A cysteine, the only one in the site, lay in a loop among leucines and valines on the surface of nitrogen fixation nifHD region glnB-like protein 1 from Methanococcus maripaludis. This hydrophobic patch and the two helices beside it were the target of an antibody Fv. Every structure and binding outcome described here was predicted by computation, and none was measured.

Target sequence: MKMIRAVVRPSKAEEVVDALAESGCLALTKMDVIGRGKQKGIKIDQIYYDELPKTMLMLVVEDDTAENVIELITKTAYTGSFGYGKIFVSPVDEAYTVRTRSCGL

Starting design: VH: EVQLVQSGAEVKKPGESLKISCKGSGYSTSNRRIGWVRQMPGKGLEWMGYIYPGDSSTRYSEKFKVQVTISADKSISTAYLQWSSLKASDTAMYYCARKTRDEETGTTSYVWGQGTLVTVSS VL: DIVMTQTPLSLSVTPGQPASISCRSSQSVVEIFGKTLLHWYLQKPGQSPQLLIYEVSNRASGVPDRFSGSGSGTDFTLKISRVEAEDVGVYYCMQLDYLEWTFGQGTKVEIK

In silico complex, binder last:
């Protein structure tokens, strides 16, 4: 299993969630985060702010679907923009469903 | 009950502009993608593109990218398909469609509008 | 560009006989969240398209069990075990390539 953490612009988060749901996404977690990227921040009152609000979408998927899930998120969230977001992928050894105590997704 | 109701048939001349509409009703969330499909007389279905009304994002089929404009007015749950200058080759039936779910069974479903016939002739 | 090829393009069937329609994709149909995003539509004469089969093999609500779908990868099949007069129309396969739809050219089914 793979954990996917997609950091997207807040304005794109709901579109990405909807695209994932339409493609069969059963569950995800949405988190508000503060991110610093390679792009310049914003200037307010002669002070640069290089940390910006972002939305992190977190989901766990089977290994064989991970690449296609990443592609869907990329096509939905990052069209026309370069370098404004990142998708982090990490292994997940086990996942448990608390209500059923079943292992897996 | 989700429904998509399209504007009435149009008869136009080459070079004229046109905007046709697709109004959604009976659904509490209006943020679902609305797609447009062309069917030329006696021909098959061709996907033209979609709009996501929530942020006005559009995606076009490469074939239609410069030929039409897709837009929406979220406040009235309406999507639009627009030409700035019609050609005779734009004569076709135009459908709007969106994916939905049967609320009772949870199964995948799709809703299609009734179609708008556009006739472009001298 | 993805190309979907249906065979045959036209079918003339005696009532009560089976029918089979093939759909081939120029590249593997996207499989995501364990689902292959290939669908079948029926467009009856003078009507909008209606969903018949979704995700290869699942019948849409109200679709009779004489309709079945199968396939994987690039090759998919719609079968009608016994064609009835109400089954007349044009059948389309369609794939969802992430956010983009691609239709086959259609198969016209007629009754002899």
């Amino acid at each position: 299993m793979k954990m996917i953490r997609a950091v997207v612009r807040p304005s794109k988060a709901e579109e990405v969630v909807d695209a994932l749901a339409e493609s069969g996404c059963l569950a995800l977690t949405k988190m508000d985060v503060i991110g610093r990227g390679k792009q310049k921040g914003i200037k307010i009152d002669q002070i640069y702010y290089d940390e910006l609000p972002k939305t992190m979408l977190m989901l766990v998927v089977e290994d064989d679907t991970a690449e296609n899930v990443i592609e869907l998120i990329t096509k939905t969230a990052y069209t026309g923009s370069f370098g404004y977001g990142k998708i982090f992928v990490s292994p997940v050894d086990e996942a448990y469903t608390v209500r059923t105590r079943s292992c897996g997704l | 009950e989700v429904q998509l109701v399209q504007s009435g048939a149009e008869v136009k001349k080459p070079g004229e502009s046109l905007k046709i509409s697709c109004k959604g009703s009976g659904y509490s969330t209006s943020n679902r993608r609305i797609g447009w499909v062309r069917q030329m007389p006696g021909k098959g279905l061709e996907w033209m593109g979609y709009i996501y009304p929530g942020d006005s994002s559009t995606r076009y089929s490469e074939k239609f990218k410069v030929q039409v404009t897709i837009s929406a007015d979220k406040s009235i749950s309406t999507a639009y398909l627009q030409w700035s200058s019609l050609k005779a080759s734009d004569t076709a039936m135009y459908y709007c469609a969106r994916k939905t779910r049967d609320e009772e069974t949870g199964t995948t479903s799709y809703v299609w509008g009734q179609g708008t016939l556009v006739t472009v002739s001298s | 560009d993805i190309v979907m090829t249906q065979t045959p393009l036209s079918l003339s069937v005696t009532p009560g006989q089976p029918a089979s329609i093939s759909c081939r994709s120029s590249q593997s149909v996207v499989e995501i969240f364990g689902k292959t995003l290939l669908h079948w539509y029926l467009q009856k004469p003078g009507q909008s398209p209606q969903l018949l089969i979704y995700e290869v093999s699942n019948r849409a609500s109200g679709v009779p069990d004489r309709f079945s779908g199968s396939g994987s990868g690039t090759d998919f099949t719609l079968k009608i075990s016994r064609v009835e007069a109400e089954d007349v129309g044009v059948y389309y396969c369609m794939q969802l390539d992430y956010l983009e739809w691609t239709f086959g050219q259609g198969t016209k089914v007629e009754i002899k």

Numbering is sequential along each chain, with antibody residues marked heavy or light and all others belonging to the target. At the start, light I32 and F33 covered the patch around target C25, while light Y98 and L99 rested on the helix bearing target L72. Heavy R32 and R33 faced the acidic helix bearing target E15, D18 and E22. Each trial was made on, and compared with, the best design so far, called the template.

Trial 1, heavy T29S + light E31K + light L37Q, left predicted affinity about the same. Heavy position 29, in CDR-H1, stayed clear of the target. In CDR-L1, light K31 kept the hydrogen bond to target N68, which came from the antibody backbone and needed no glutamate. Light Q37 only grazed target S23, as the leucine had.

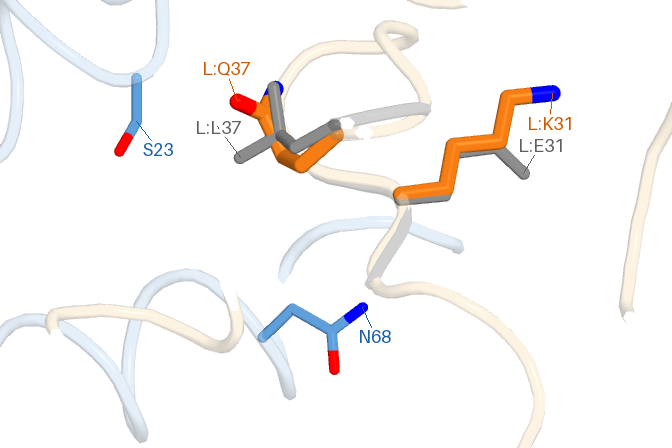
Light E31K + L37Q are shown near target S23 and N68, with old side chains gray, new ones orange and target residues blue. These views use one predicted model apiece and draw its polar contacts as dashes; the text goes by what most predictions agree on, which may be fewer bonds.

Trial 2, heavy N31K + heavy D55S + light E31K + light L37Q, was predicted to bind better and became the template. In CDR-H2, heavy D55 had held a negative charge close to target E15, whereas the neutral serine hydrogen-bonded to it. Contacts at the other edited positions were unchanged. Trading repulsion for a hydrogen bond was a plausible source of the gain, although that edit was not tested alone.

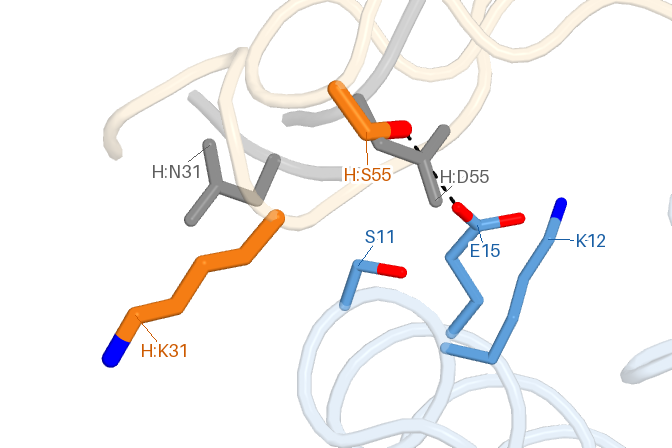
Heavy D55S + N31K are shown with target S11, K12 and E15.

In trial 3, heavy R32L + heavy K99G + light L99G made little difference to predicted binding, and the template stayed. Heavy position 32 lost its salt bridge to target D18, heavy 99 its hydrogen bond to the backbone of E22, and light 99 nearly all its packing against L72, K75 and T76. Other arginines may have compensated, since heavy R98 paired with target D18 and heavy R101 reached the backbone of target E22.

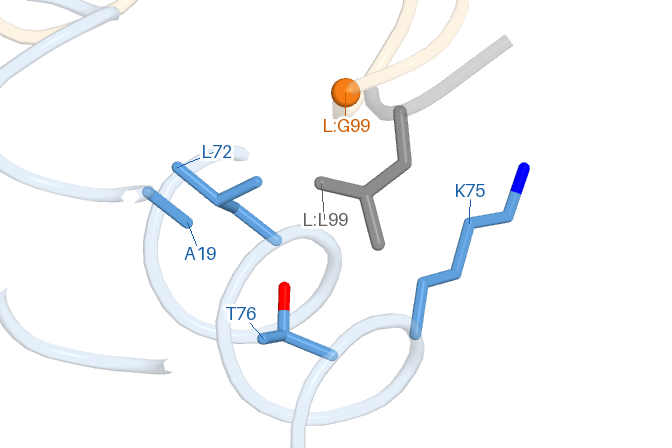
Light L99G is shown beside target A19, L72, K75 and T76.

Trial 4, heavy T29S + heavy R32L + heavy K99G + light L38F, had lower predicted affinity. Heavy L32 leaned on target E22 where the arginine had paired with D18, and the other new residues made no lasting contact. The antibody shifted, breaking the hydrogen bonds from heavy S55 and S57 to target E15 and from heavy R59 to the backbone of target K75. Those losses may have outweighed a new salt bridge between heavy K31 and target D18.

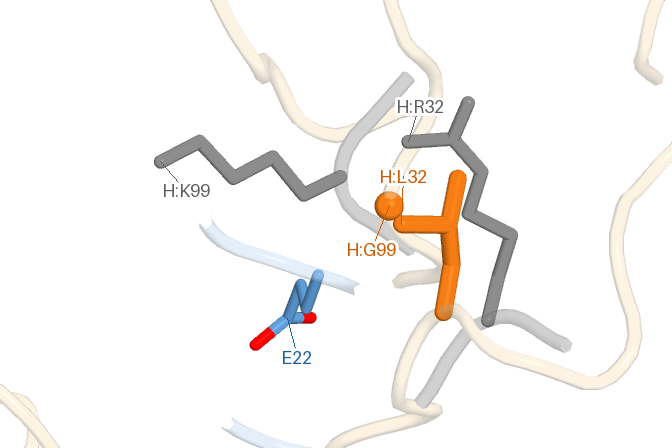
Heavy R32L + K99G are shown near target E22, with the old binder laid onto the new pose.

Trial 5, light V30L + I32N + F33N, was far less likely to bind, by the model. Light I32 had rested against target N68, V69 and L72, and the ring of light F33 had nestled among residues including target L20, C25, L59 and V61. The variant could not be placed reliably, so its contacts were unknown. Small, polar asparagines were probably poor cover for so hydrophobic a surface, though the share of each edit could not be separated.

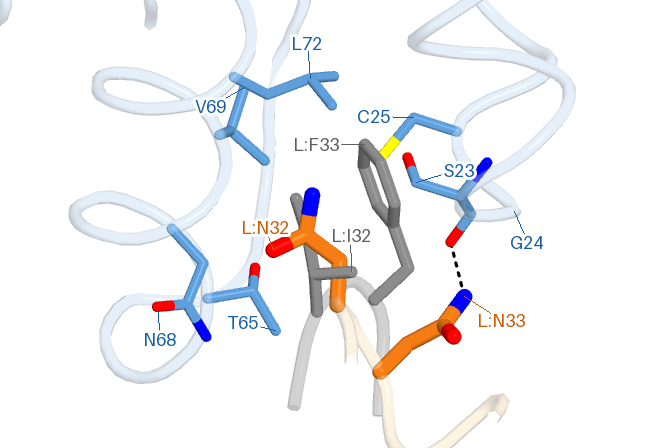
Light F33N + I32N are shown with target S23, G24, C25, T65, N68, V69 and L72.

The edits of trial 6, heavy R32L + heavy K99G + light K35R, were expected to hurt. Light R35 gave up the lysine's contact with target G24, and the antibody moved, losing hydrogen bonds to E15 and K75 as in trial 4. The shared heavy edits may have loosened the pose, but they had been tolerated in trial 3, so their effect seemed to depend on the accompanying changes.

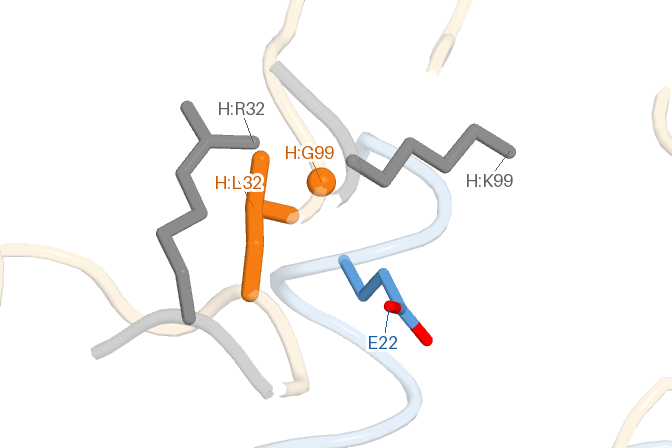
Heavy R32L + K99G appear beside target E22, with the old binder superimposed on the new pose.

With heavy K99Q alone, trial 7 was predicted to bind about as well as the template, which was kept. This CDR-H3 lysine had lain against target E22 and bonded to its backbone. Glutamine bonded to the backbone of target D18 instead, while heavy T108 took over at E22. A positive charge therefore appeared unnecessary here, despite the acidic surroundings.

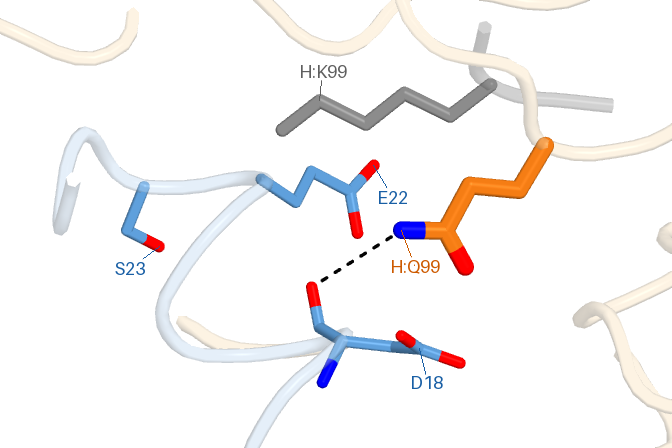
Heavy K99Q is shown with target D18, E22 and S23.

Light Y98H, in trial 8, was expected neither to help nor to hurt and was not retained. Like the tyrosine, this CDR-L3 histidine hydrogen-bonded to target N68 and lay against N68, E71 and L72. It lost the packing on K75 but added a bond to the backbone of N68. The smaller ring apparently did much the same job.

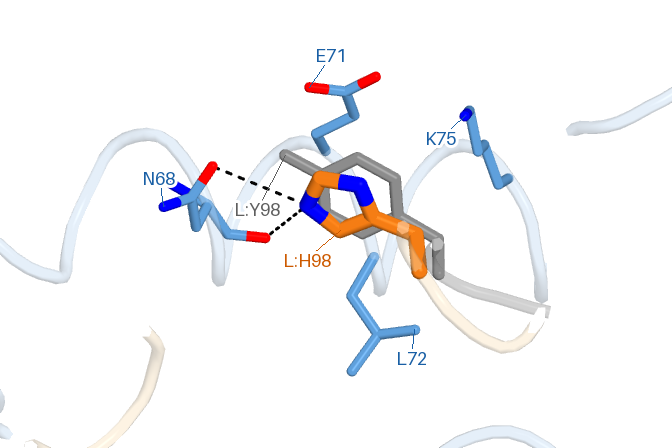
Light Y98H is shown against target N68, E71, L72 and K75.

Trial 9 combined heavy K31N + heavy K99Y + light K31S and was predicted to bind worse. Heavy Y99 pressed against target D18 and E22 without the lysine's hydrogen bond, light S31 lost the backbone bond to target N68, and heavy N31 only brushed target E14. The pose changed, separating heavy R32 from D18 and heavy S55 from E15. The bulky tyrosine might have displaced the antibody, but it was not tested alone.

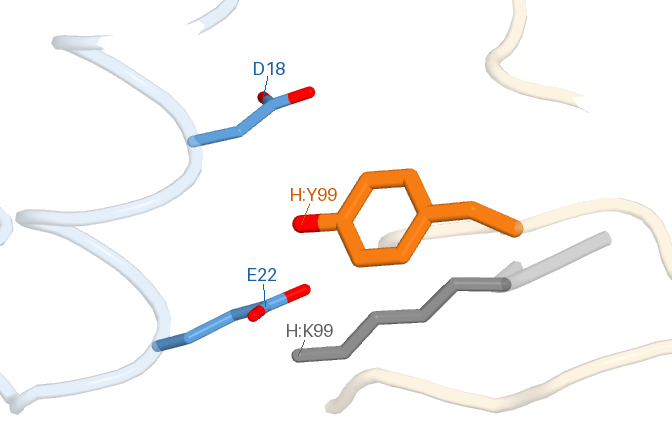
Heavy K99Y is shown near target D18 and E22, with the old binder laid onto the new pose.

In trial 10, heavy T29S by itself raised predicted affinity and was carried forward. Neither threonine nor serine made steady contact with the target, so the contacts did not explain the gain. The same edit had been part of trials 1 and 4, a reminder that the outcome of a group says little about each member.

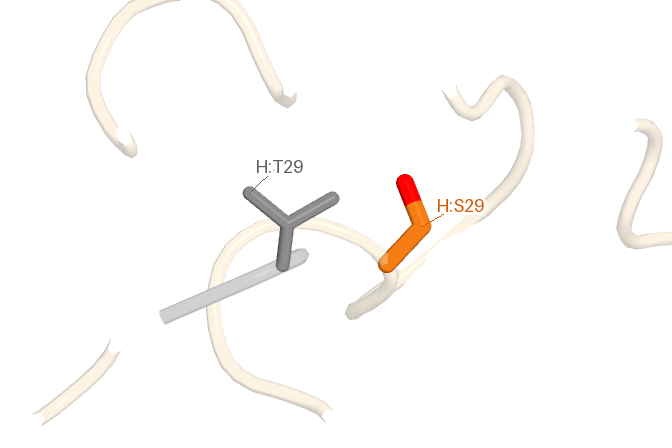
Heavy T29S is shown with no target residue close enough to be drawn.

Trial 11, heavy K99G + heavy T108L + light L38F, was predicted to bind slightly better, and all three edits entered the template. Glycine surrendered the lysine's hold on target E22, heavy L108 only skimmed that residue, and light F38 stayed off the target. Nearby, heavy R101 gained packing and a backbone hydrogen bond at target A21, while heavy R33 traded a salt bridge to E15 for one to D18. The small benefit may thus have come indirectly, through neighbouring arginines.

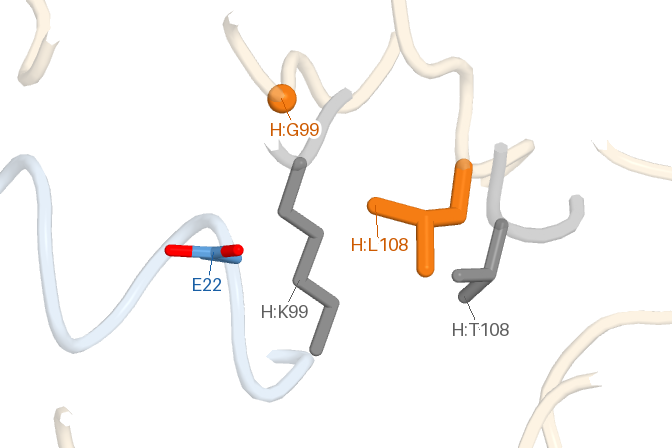
Heavy K99G + T108L are shown beside target E22.

Heavy S55R made trial 12 less likely to bind, by the model. An arginine might seem a natural partner for target E15, but it settled against S11 and formed no salt bridge to replace the serine's hydrogen bond. Heavy R59 also lost its bond to target K75. Taken with the original aspartate, this suggested that the position suited a small, neutral hydrogen-bond donor better than either charge.

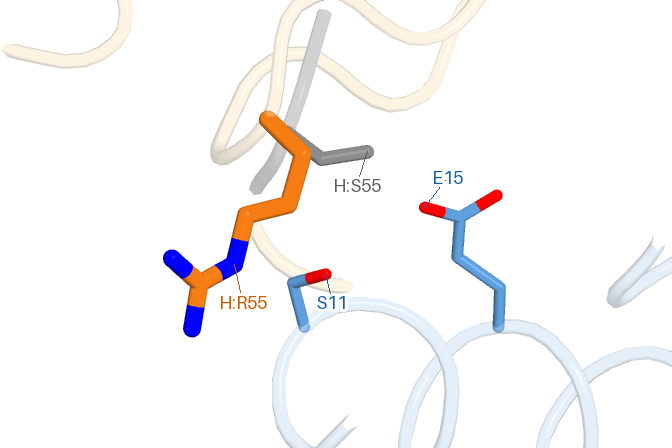
Heavy S55R is shown with target S11 and E15.

Trial 13, the reversion light Q37L, lowered predicted affinity. In this template the glutamine lay against target S23 and hydrogen-bonded to its backbone, which a leucine side chain cannot do. Heavy R33 also lost its salt bridge to target E22, though it regained one to E15. The glutamine had scarcely reached S23 in trials 1 and 2, so its value probably depended on how the surrounding interface had settled.

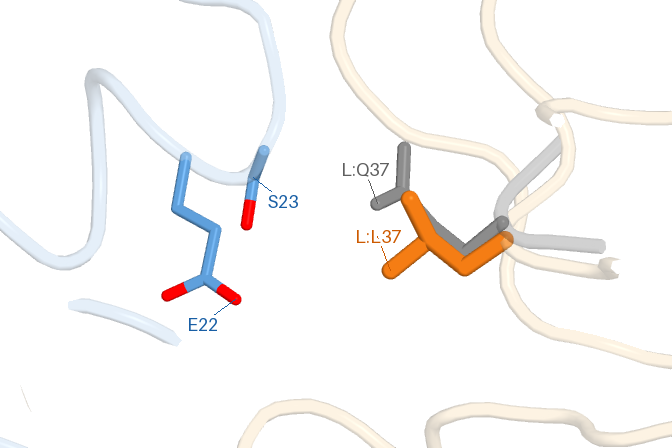
Light Q37L is shown near target E22 and S23.

For trial 14, heavy K31N + light K35R + light Q37L, predicted binding was worse. Heavy N31 gained a hydrogen bond to target E14, and light R35 preserved the contact with target G24. However, light L37 again lacked the bond to S23, and heavy R33 and Y110 lost polar contacts with target E22. Given trial 13, the missing glutamine could have been enough to explain the decline.

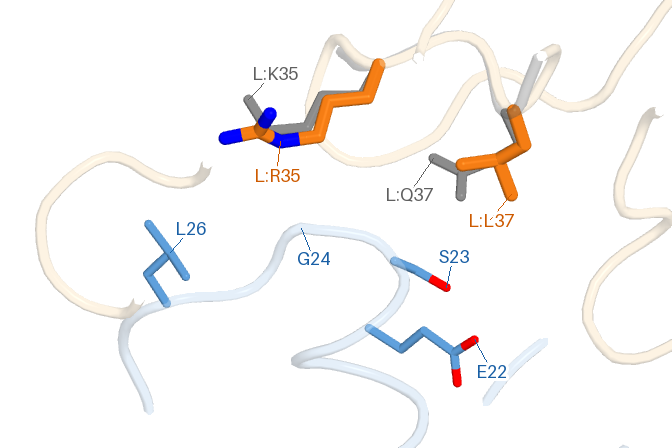
Light K35R + Q37L are shown with target E22, S23, G24 and L26.

Trial 15, heavy R101W + light K31Y + light G34E + light L99K, was predicted to bind far worse. Tryptophan still touched target A21 and L26 but lost the arginine's hydrogen bonds to the backbone of A21 and E22. Light Y31 no longer bonded to target N68, light K99 left the leucine's place on L72, K75 and T76, and light E34 made only glancing contact. The whole antibody shifted, and no single edit could be blamed.

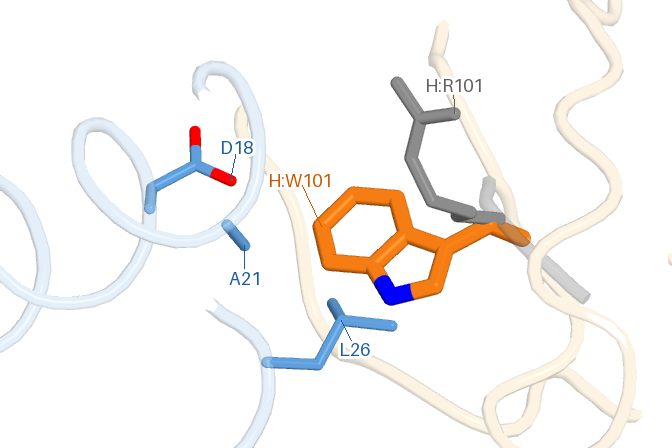
Heavy R101W is shown near target D18, A21 and L26, with the old binder laid onto the new pose.

In trial 16, light Y98F left predicted affinity essentially unchanged and was not adopted. Phenylalanine lost the hydrogen bond to target N68 but kept the packing along N68, E71, L72 and K75. Together with the histidine of trial 8, this implied that the hydroxyl was dispensable when a ring still covered the helix.

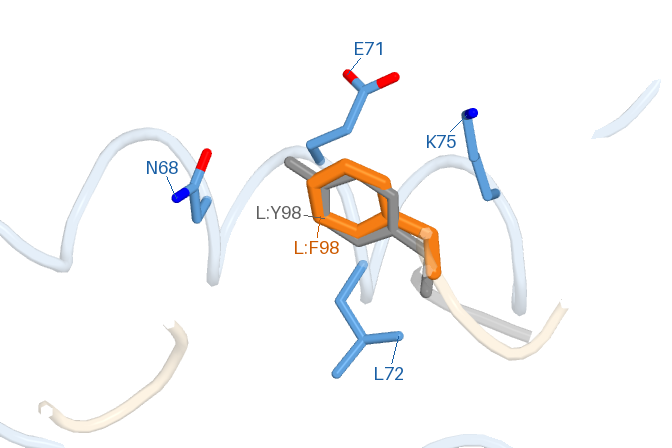
Light Y98F is shown against target N68, E71, L72 and K75.

The best design overall was that of trial 11, which carried heavy T29S + N31K + D55S + K99G + T108L and light E31K + L37Q + L38F. It was predicted to bind far better than the start, and its interface was modelled with moderate confidence.

Final design: VH: EVQLVQSGAEVKKPGESLKISCKGSGYSSSKRRIGWVRQMPGKGLEWMGYIYPGSSSTRYSEKFKVQVTISADKSISTAYLQWSSLKASDTAMYYCARGTRDEETGTLSYVWGQGTLVTVSS VL: DIVMTQTPLSLSVTPGQPASISCRSSQSVVKIFGKTQFHWYLQKPGQSPQLLIYEVSNRASGVPDRFSGSGSGTDFTLKISRVEAEDVGVYYCMQLDYLEWTFGQGTKVEIK

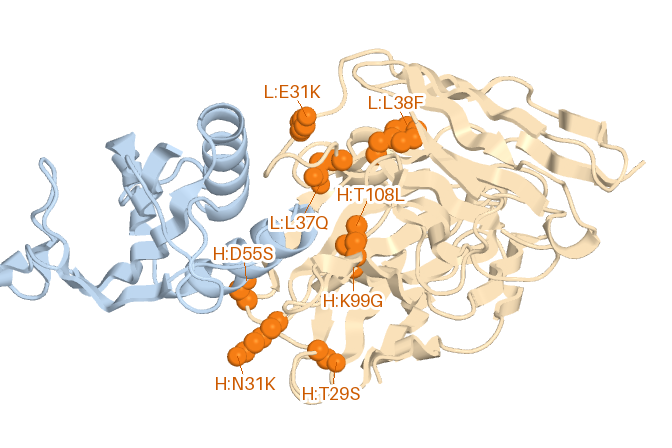
The whole final complex is shown with the target pale blue, the binder pale orange and side chains that differ from the start as orange spheres.

Against this target, the predictions favored hydrophobic cover for the patch around C25 and V69, supplied by light I32 and F33. Along the target L72 helix, each of the three rings tried at light 98 served, beside a leucine at light 99. On the acidic helix they favored well-placed polar groups: heavy R32 and R33 for salt bridges to target D18 and E22, serines at heavy 55 and 57 for E15, and heavy R101 and light Q37 as donors to the target backbone from A21 to S23. Heavy 99 could be as small as glycine, and serine was preferred at heavy 29 for no visible reason. The predictions argued against a charged residue at heavy 55 and leucine at light 37. On the evidence of combined edits, they also disfavored polar replacements at light 32 and 33, and changes that shifted the antibody and broke its hydrogen bonds to the target backbone and E15.